Side-chain swaps in a minibinder against a DUF4829 domain-containing protein

The target is a DUF4829 domain-containing protein from Romboutsia lituseburensis.

Target sequence: MLIFTFCVTVKSEGFGPIEDAEQVVREYFLLKNEKNVDKLSSLLVTNESLSSIEEQLKYLDKTSLIYIKEETNESILNAYLKNNQLINPQNLKVYKVNYEVSYNDSSPTRYKNGMYESWFFVVRKNNNSKWLIDINDIH

Starting binder sequence: QNEEEEKKEIEKILDLMFQLYQKNKDKASSKQLKRLRKLIKKAAKLYQKGASLEEVEAVFAEFLEVVKEIQ

A model of the two together, with the target as the first chain:
């Protein structure tokens, strides 16, 4: 019976499978390992960083989310909002993310294996919009 | 309440472990780096499982011993 699939699709408008901003960050790492560029681009605020991501994927062996927590430091949140004045604070979630990256043997030396920490700024246009990552300086 | 405070203390330990890793990674040997990463992952796994502060502090003590070796 296909009713379950249809009901899930209808619910995604008001309550989607990636309604939680944190889950969008977790999905980013899964899709990076799958090297699924189309789905990755659907998680991003803009496609302007996509060429850099595509280059990273060329050399990526594995990336792993180590831990994630919501960032509560108002200075960090306010710095973002000052530069993104169309975003209301309730439509911004910031996560401090620690992750591990390994690159294949053909990678340029600037791509270093190791552990990294980045802030993930996750935004939506309004309460009814999906959460998207405003990507910056992520390995 | 007490669990919330322990959770926040564990998060501070994880933040500090990562800061120390970054500060020392260029000085450390390959073997030392693998040990630091392993200990960070162990602490992060304990955090995910809701482990006690005492359990994470034991991992952190081991981590600090490796950091001392690097100097």
């Amino acid at each position: 019976m296909l009713i379950f699939t249809f009901c899930v699709t209808v619910k995604s408008e008001g309550f989607g499978p990636i309604e939680d901003a944190e889950q969008v960050v977790r999905e980013y790492f899964l899709l990076k390992n799958e090297k699924n560029v189309d789905k990755l681009s659907s998680l991003l605020v803009t496609n302007e960083s996509l060429s850099s991501i595509e280059e990273q994927l060329k050399y990526l062996d594995k990336t792993s989310l180590i831990y994630i927590k919501e960032e509560t430091n108002e200075s960090i949140l306010n710095a973002y909002l000052k530069n993104n004045q169309l975003i209301n604070p309730q439509n911004l979630k910031v996560y401090k993310v620690n992750y591990e990256v390994s690159y294949n043997d053909s990678s340029p030396t600037r791509y270093k294996n190791g552990m990294y920490e980045s802030w993930f700024f996750v935004v939506r246009k309004n309460n009814n919009s999906k959460w998207l990552i405003d990507i910056n300086d992520i390995h | 309440q007490n669990e919330e405070e322990e959770k926040k203390e564990i998060e501070k330990i994880l933040d500090l472990m990562f800061q120390l890793y970054q500060k020392n990674k260029d000085k450390a040997s390959s073997k030392q780096l693998k040990r630091l990463r392993k200990l960070i992952k162990k602490a992060a796994k304990l955090y995910q499982k809701g482990a006690s502060l005492e359990e994470v502090e034991a991992v952190f003590a081991e981590f600090l011993e490796v950091v001392k070796e690097i100097q």

All structures here are computed, and every statement about binding is a prediction from a modeled interface, not a measurement.

The first candidate, L14R+K41L, ranks far worse than the starting design. In the starting model, L14 on binder helix 1 rests against target Y67, while K41 on helix 2 lies over target I66 and M115 and forms a salt bridge with E100. The swaps put a charge at a nonpolar contact and remove one from an ion pair. Either could be responsible, and the variant has no reliable placement on the target.

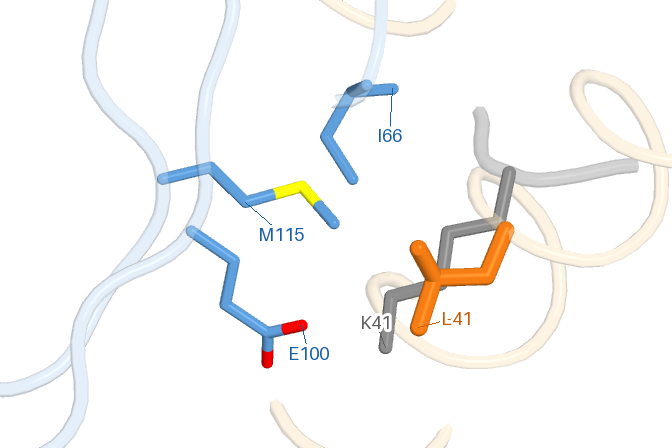
K41L beside target I66, E100 and M115, with the old side chain in gray, the new one in orange and target residues in blue. The close-ups each come from a single predicted structure, whose polar contacts are dashed; the description keeps to bonds found in a majority of the models.

D15H+Q22M is predicted to diminish binding. Binder D15 pairs with target K69 and K96, and binder Q22 hydrogen-bonds to the backbone of target M115. Histidine lacks the negative charge and methionine the amide, but the modeled complex is too uncertain to show which matters.

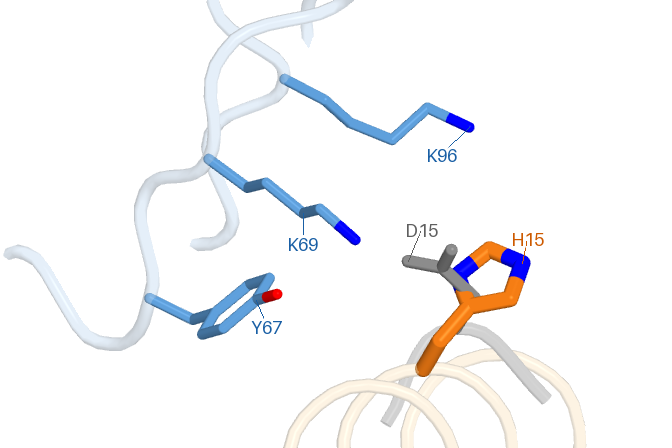
D15H with target Y67, K69 and K96.

With D15N+R37E, the predicted loss is large. Asparagine neutralizes binder position 15. On helix 2, R37 touches target M115 and pairs with E100, so a glutamate there may repel its former partner. No dependable bound structure emerges to test that inference.

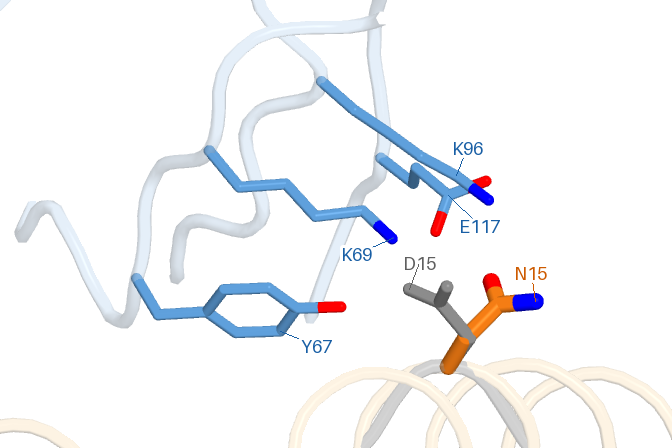
D15N laid onto the earlier design's pose, with target Y67, K69, K96 and E117.

A44L+Q48F is expected to reduce affinity sharply. Both positions on binder helix 2 face target I66, A44 through a close nonpolar contact and Q48 through a hydrogen bond to its backbone. Leucine may be too bulky, and phenylalanine cannot make that bond, though the binding mode is left unresolved.

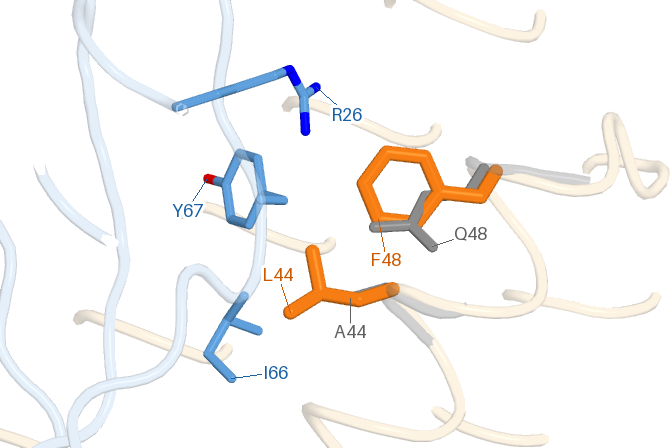
A44L+Q48F laid onto the earlier design's pose, with target R26, I66 and Y67.

K41R ranks better and replaces the starting design as the best design so far. Arginine keeps the salt bridge to target E100, while the lysine's contacts with I66 and M115 drop away. Elsewhere, binder Y21 gains a hydrogen bond to the target M115 backbone, and binder R37 reaches target G114. The longer side chain, with its broad charged tip, may hold E100 while letting these neighbors settle more favorably.

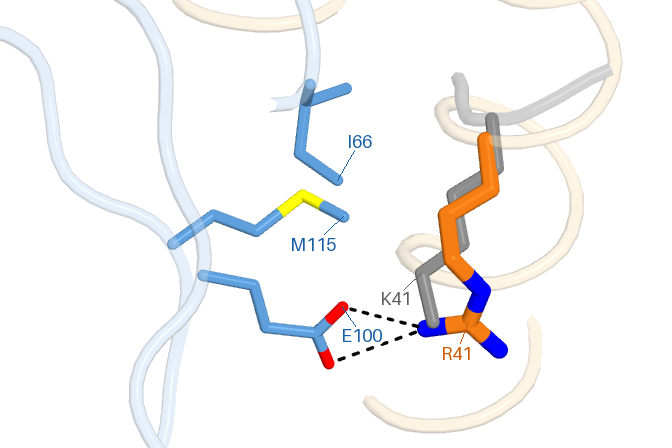
K41R with target I66, E100 and M115.

F18N+R41N ranks far below the new best design. F18, on binder helix 1, lies among target I66, Y67, N98 and M115. Two short, neutral amides would give up both that broad ring contact and the salt bridge from binder position 41, and the model finds no convincing fit.

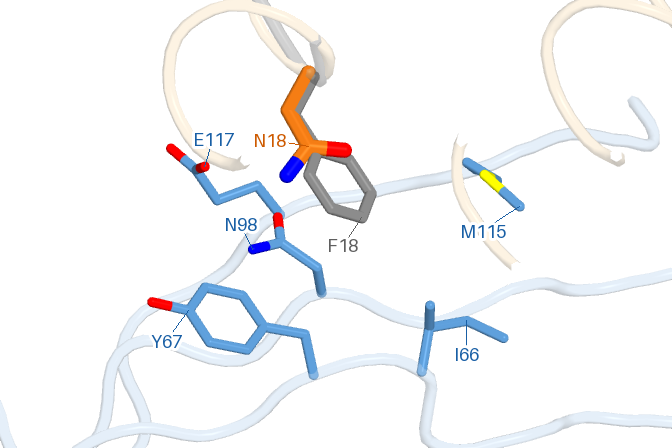
F18N laid onto the earlier design's pose, with target I66, Y67, N98, M115 and E117.

E11K+D15S also brings a large predicted loss. Binder E11 touches target Y67, and D15 pairs with target K69 and K96. Removing both acids and adding a lysine plausibly sets helix 1 against this positive patch, although the variant's position on the target is uncertain.

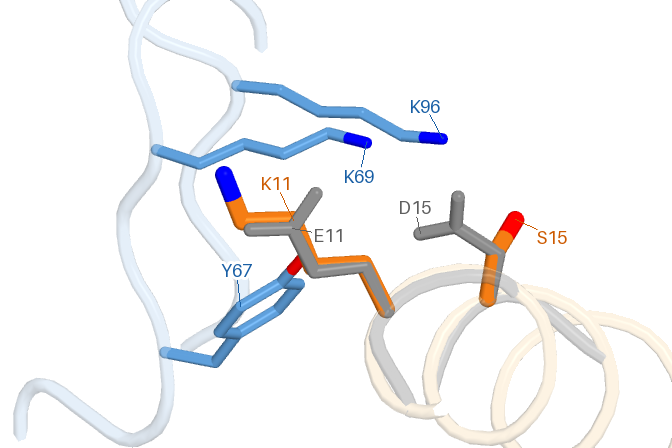
E11K+D15S laid onto the earlier design's pose, with target Y67, K69 and K96.

D15N+F18Y is expected to reduce affinity. Binder N15 only grazes target Y67, K96 and E117, without the aspartate's salt bridges. Binder Y18 shifts toward target M115, Y116 and E117 and hydrogen-bonds to the E117 backbone, leaving I66, Y67 and N98. Binder A44 picks up target Y67, but binder Y47 loses it and R37 loses target G114. The new hydrogen bond apparently does not offset these changes.

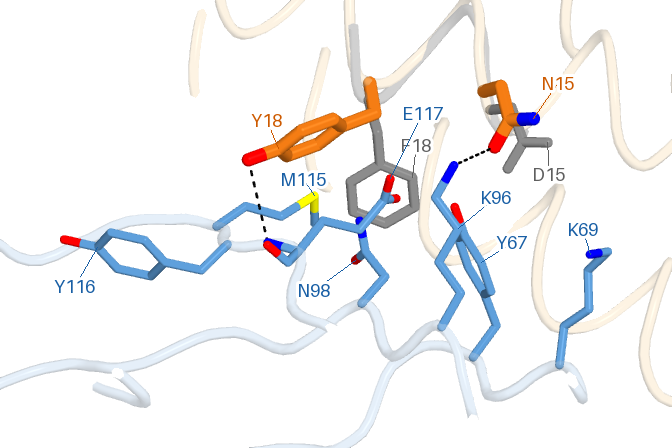
D15N+F18Y with target Y67, K69, K96, N98, M115, Y116 and E117.

D15Q+Q22K leaves predicted binding about level and is not kept. Binder Q15 merely brushes target Y67, K96, N98 and E117, and K22 has no lasting contact. The salt bridges from position 15 and the hydrogen bond from position 22 thus seem dispensable here, so losing them is an incomplete explanation for the earlier losses.

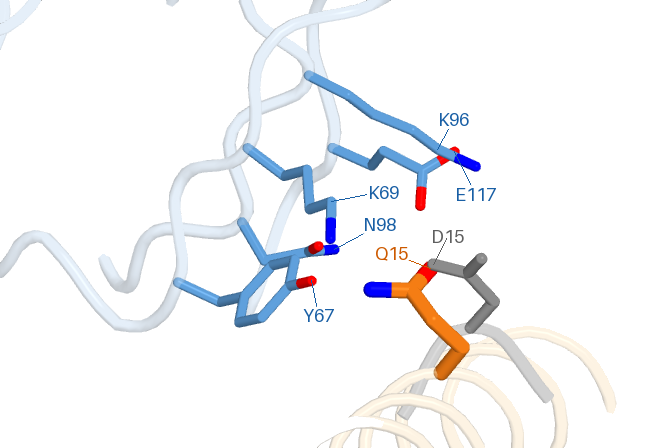
D15Q with target Y67, K69, K96, N98 and E117.

F18L+R41I ranks far worse, with no trustworthy model of the complex. Leucine keeps binder position 18 nonpolar but offers less surface than the ring, and isoleucine cannot pair with target E100. Their separate costs are unknown.

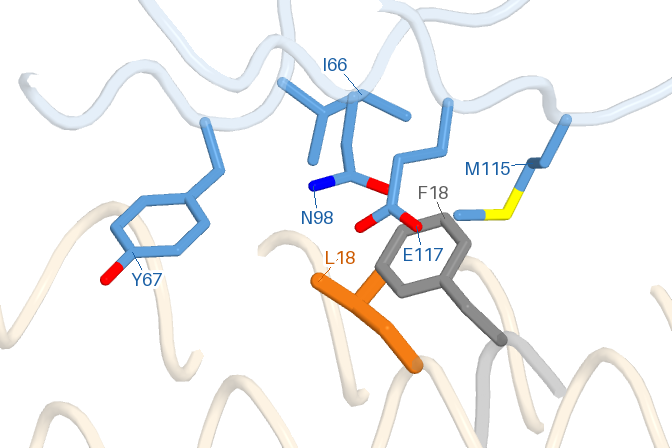
F18L with target I66, Y67, N98, M115 and E117.

R41L alone is predicted to diminish binding greatly. The variant cannot be placed with confidence, but this single swap isolates binder position 41. A nonpolar side chain is not enough there, probably because target E100 needs a positive partner.

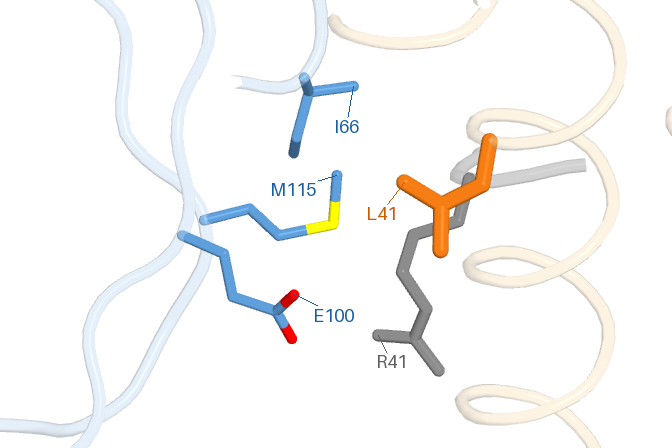
R41L with target I66, E100 and M115.

Y47F+Q48E ranks about the same, and the K41R design stays. On binder helix 2, F47 meets target Y67 just as the tyrosine does, suggesting that the hydroxyl adds little. Binder E48 gives up the hydrogen bond to the target I66 backbone with no evident net cost.

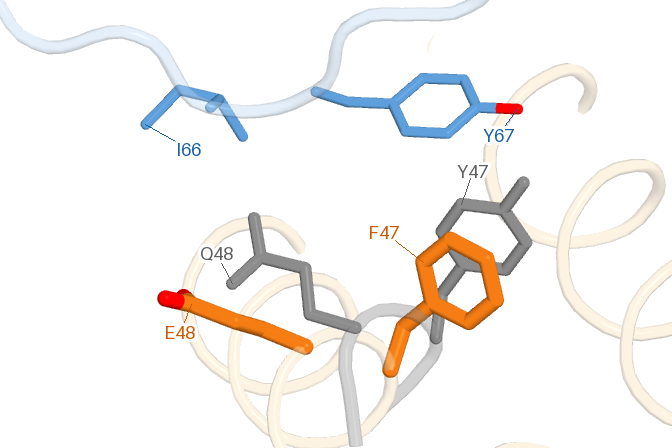
Y47F+Q48E with target I66 and Y67.

L14Y+A58P is expected to enhance affinity substantially and becomes the best design so far. Binder Y14 keeps the leucine's contact with target Y67 and extends to N98, which it both touches and hydrogen-bonds. Binder E11 gains a hydrogen bond to target Y67 and a contact with K69, while D15 loses its bridge to K69. Binder F18 leaves target I66 and gains Y116. Position 58, on helix 3, stays clear of the target with either residue. Tyrosine, a ring with a polar tip, is the likelier source of the gain, but neither swap is tried alone.

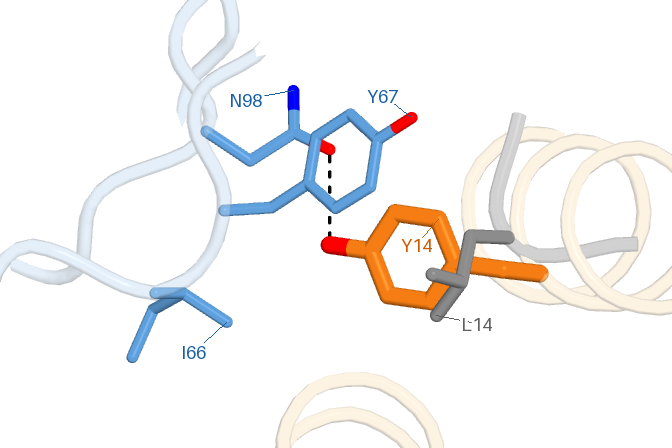
L14Y with target I66, Y67 and N98.

For F18Y+R37N, the outcome is a large predicted loss. Binder Y18 retains the contacts with target N98, M115, Y116 and E117 and again bonds to the E117 backbone. Binder N37 still touches target M115, but its link to E100 is now a neutral hydrogen bond. Binder E11, Y21 and Q48 lose their hydrogen bonds to the target, hinting that the extra hydroxyl, the shorter side chain at 37, or both disturb the wider fit.

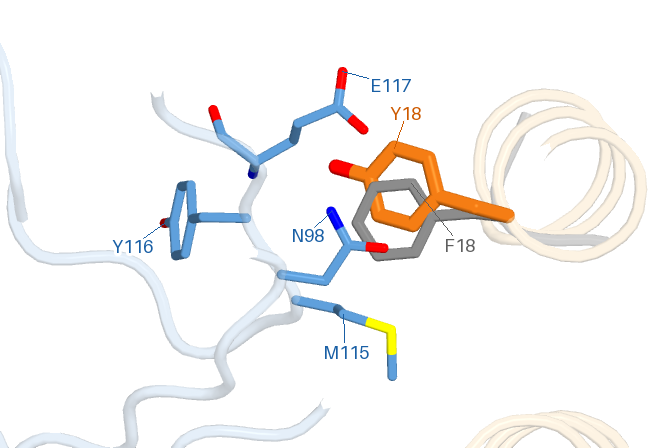
F18Y with target N98, M115, Y116 and E117.

Y14L+R41H ranks far worse as well. Back as leucine, binder position 14 touches target Y67 but no longer N98. Binder E11 loses its hydrogen bond to Y67 and its salt bridge to target K69, which returns to binder D15. In the best design so far, R41 lies over target I66 and M115 while pairing with E100. Histidine keeps I66 but offers E100 only a hydrogen bond. Both swaps plausibly contribute.

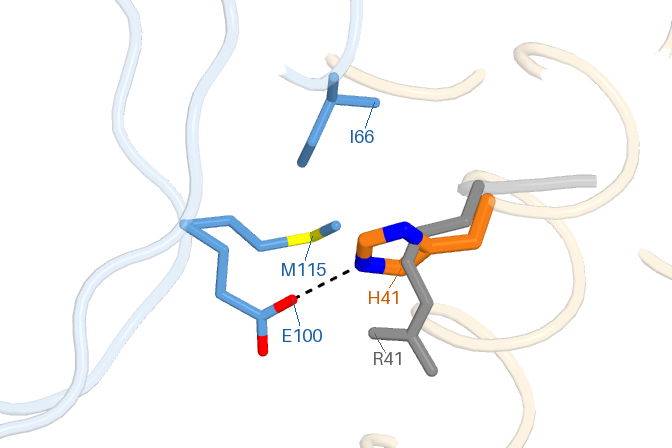
R41H with target I66, E100 and M115.

Y47A+A61R is predicted to boost binding and is carried forward. Binder A47 has only a faint contact with target Y67, but binder A44 and Q48 now close against that ring, while E11 loses its hydrogen bond to it. Removing the bulky side chain may let helix 2 sit closer. Position 61, on helix 3, has no stable target contact before or after, so any part played by the arginine is unexplained.

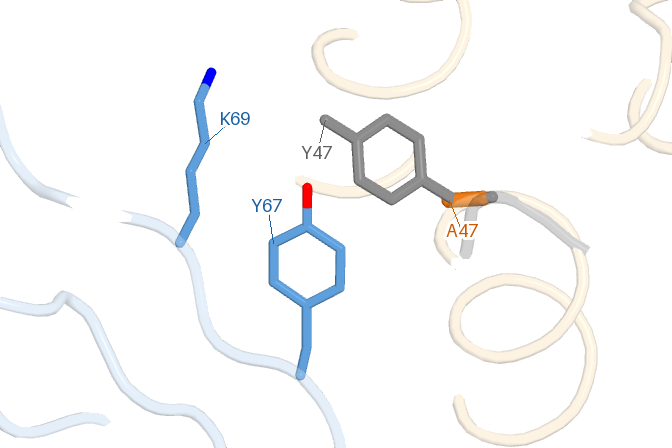
Y47A with target Y67 and K69.

F18K+A44V is expected to reduce affinity severely. Lysine puts a flexible, charged chain where the binder's ring covers target N98, M115, Y116 and E117. Valine adds a branch where binder A44 fits against target I66 and Y67. Lost packing and crowding are both plausible, but the bound arrangement is too doubtful to judge.

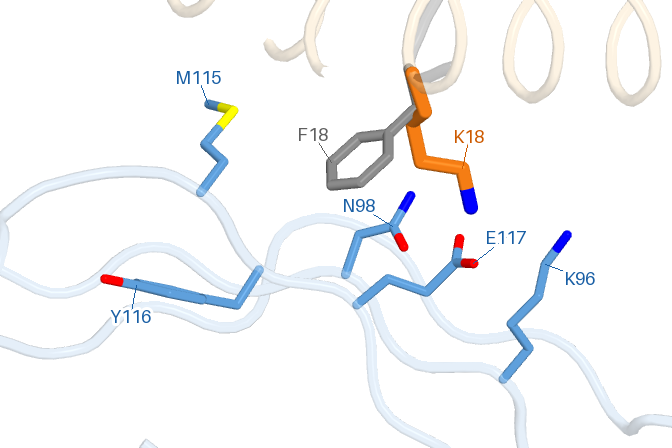
F18K laid onto the earlier design's pose, with target K96, N98, M115, Y116 and E117.

Y21R gives a large predicted loss and no credible bound structure. Y21, on binder helix 1, lies against target M115 and hydrogen-bonds to its backbone. Arginine can also donate hydrogen bonds, so this single swap suggests that the ring's shape and nonpolar face matter, or that a charge is unwelcome here.

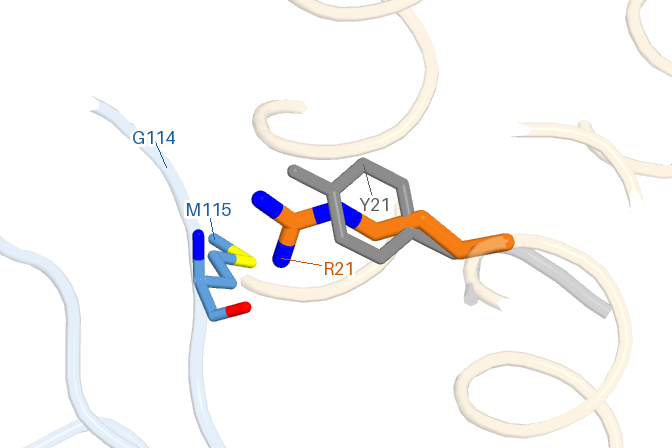
Y21R laid onto the earlier design's pose, with target G114 and M115.

The best design overall carries L14Y+K41R+Y47A+A58P+A61R. It ranks far better than the starting design, and its interface is predicted with confidence.

Final binder sequence: QNEEEEKKEIEKIYDLMFQLYQKNKDKASSKQLKRLRKLIRKAAKLAQKGASLEEVEPVFREFLEVVKEIQ

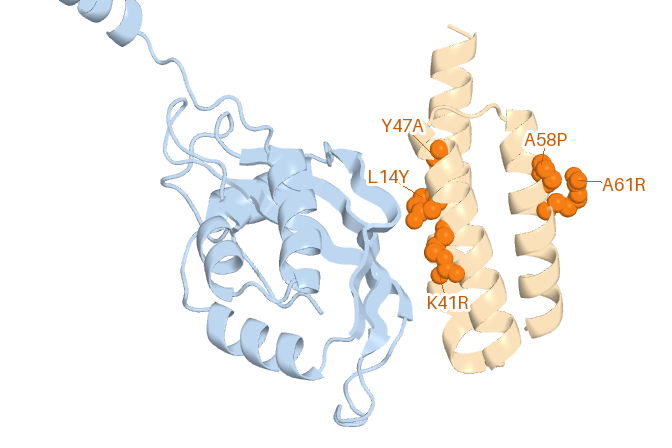
The final complex, with the target in pale blue, the binder in pale orange and side chains that differ from the start as orange spheres.

The predictions favor a binder whose first two helices cover the target's strands around I66, Y67, N98, E100 and M115. On binder helix 1, they favor tyrosine at 14 to span target Y67 and N98, phenylalanine at 18 against N98 and M115 through E117, and tyrosine at 21 against M115 and its backbone. Binder E11 and D15 complement target K69 and K96, although glutamine at 15 is tolerated in one pairing. On helix 2, they favor arginine at 41 for target E100, R37 and I40 against target M115, and small residues at 44 and 47 near target I66 and Y67. The glutamines at binder 22 and 48 bond to the target backbone but appear replaceable.

The clearest things to avoid are leucine at binder position 41 and arginine at 21, each a large predicted loss on its own. Paired swaps also argue, less directly, against replacing F18, enlarging A44, removing the positive charge at 37, or putting a positive charge at 11 or 14.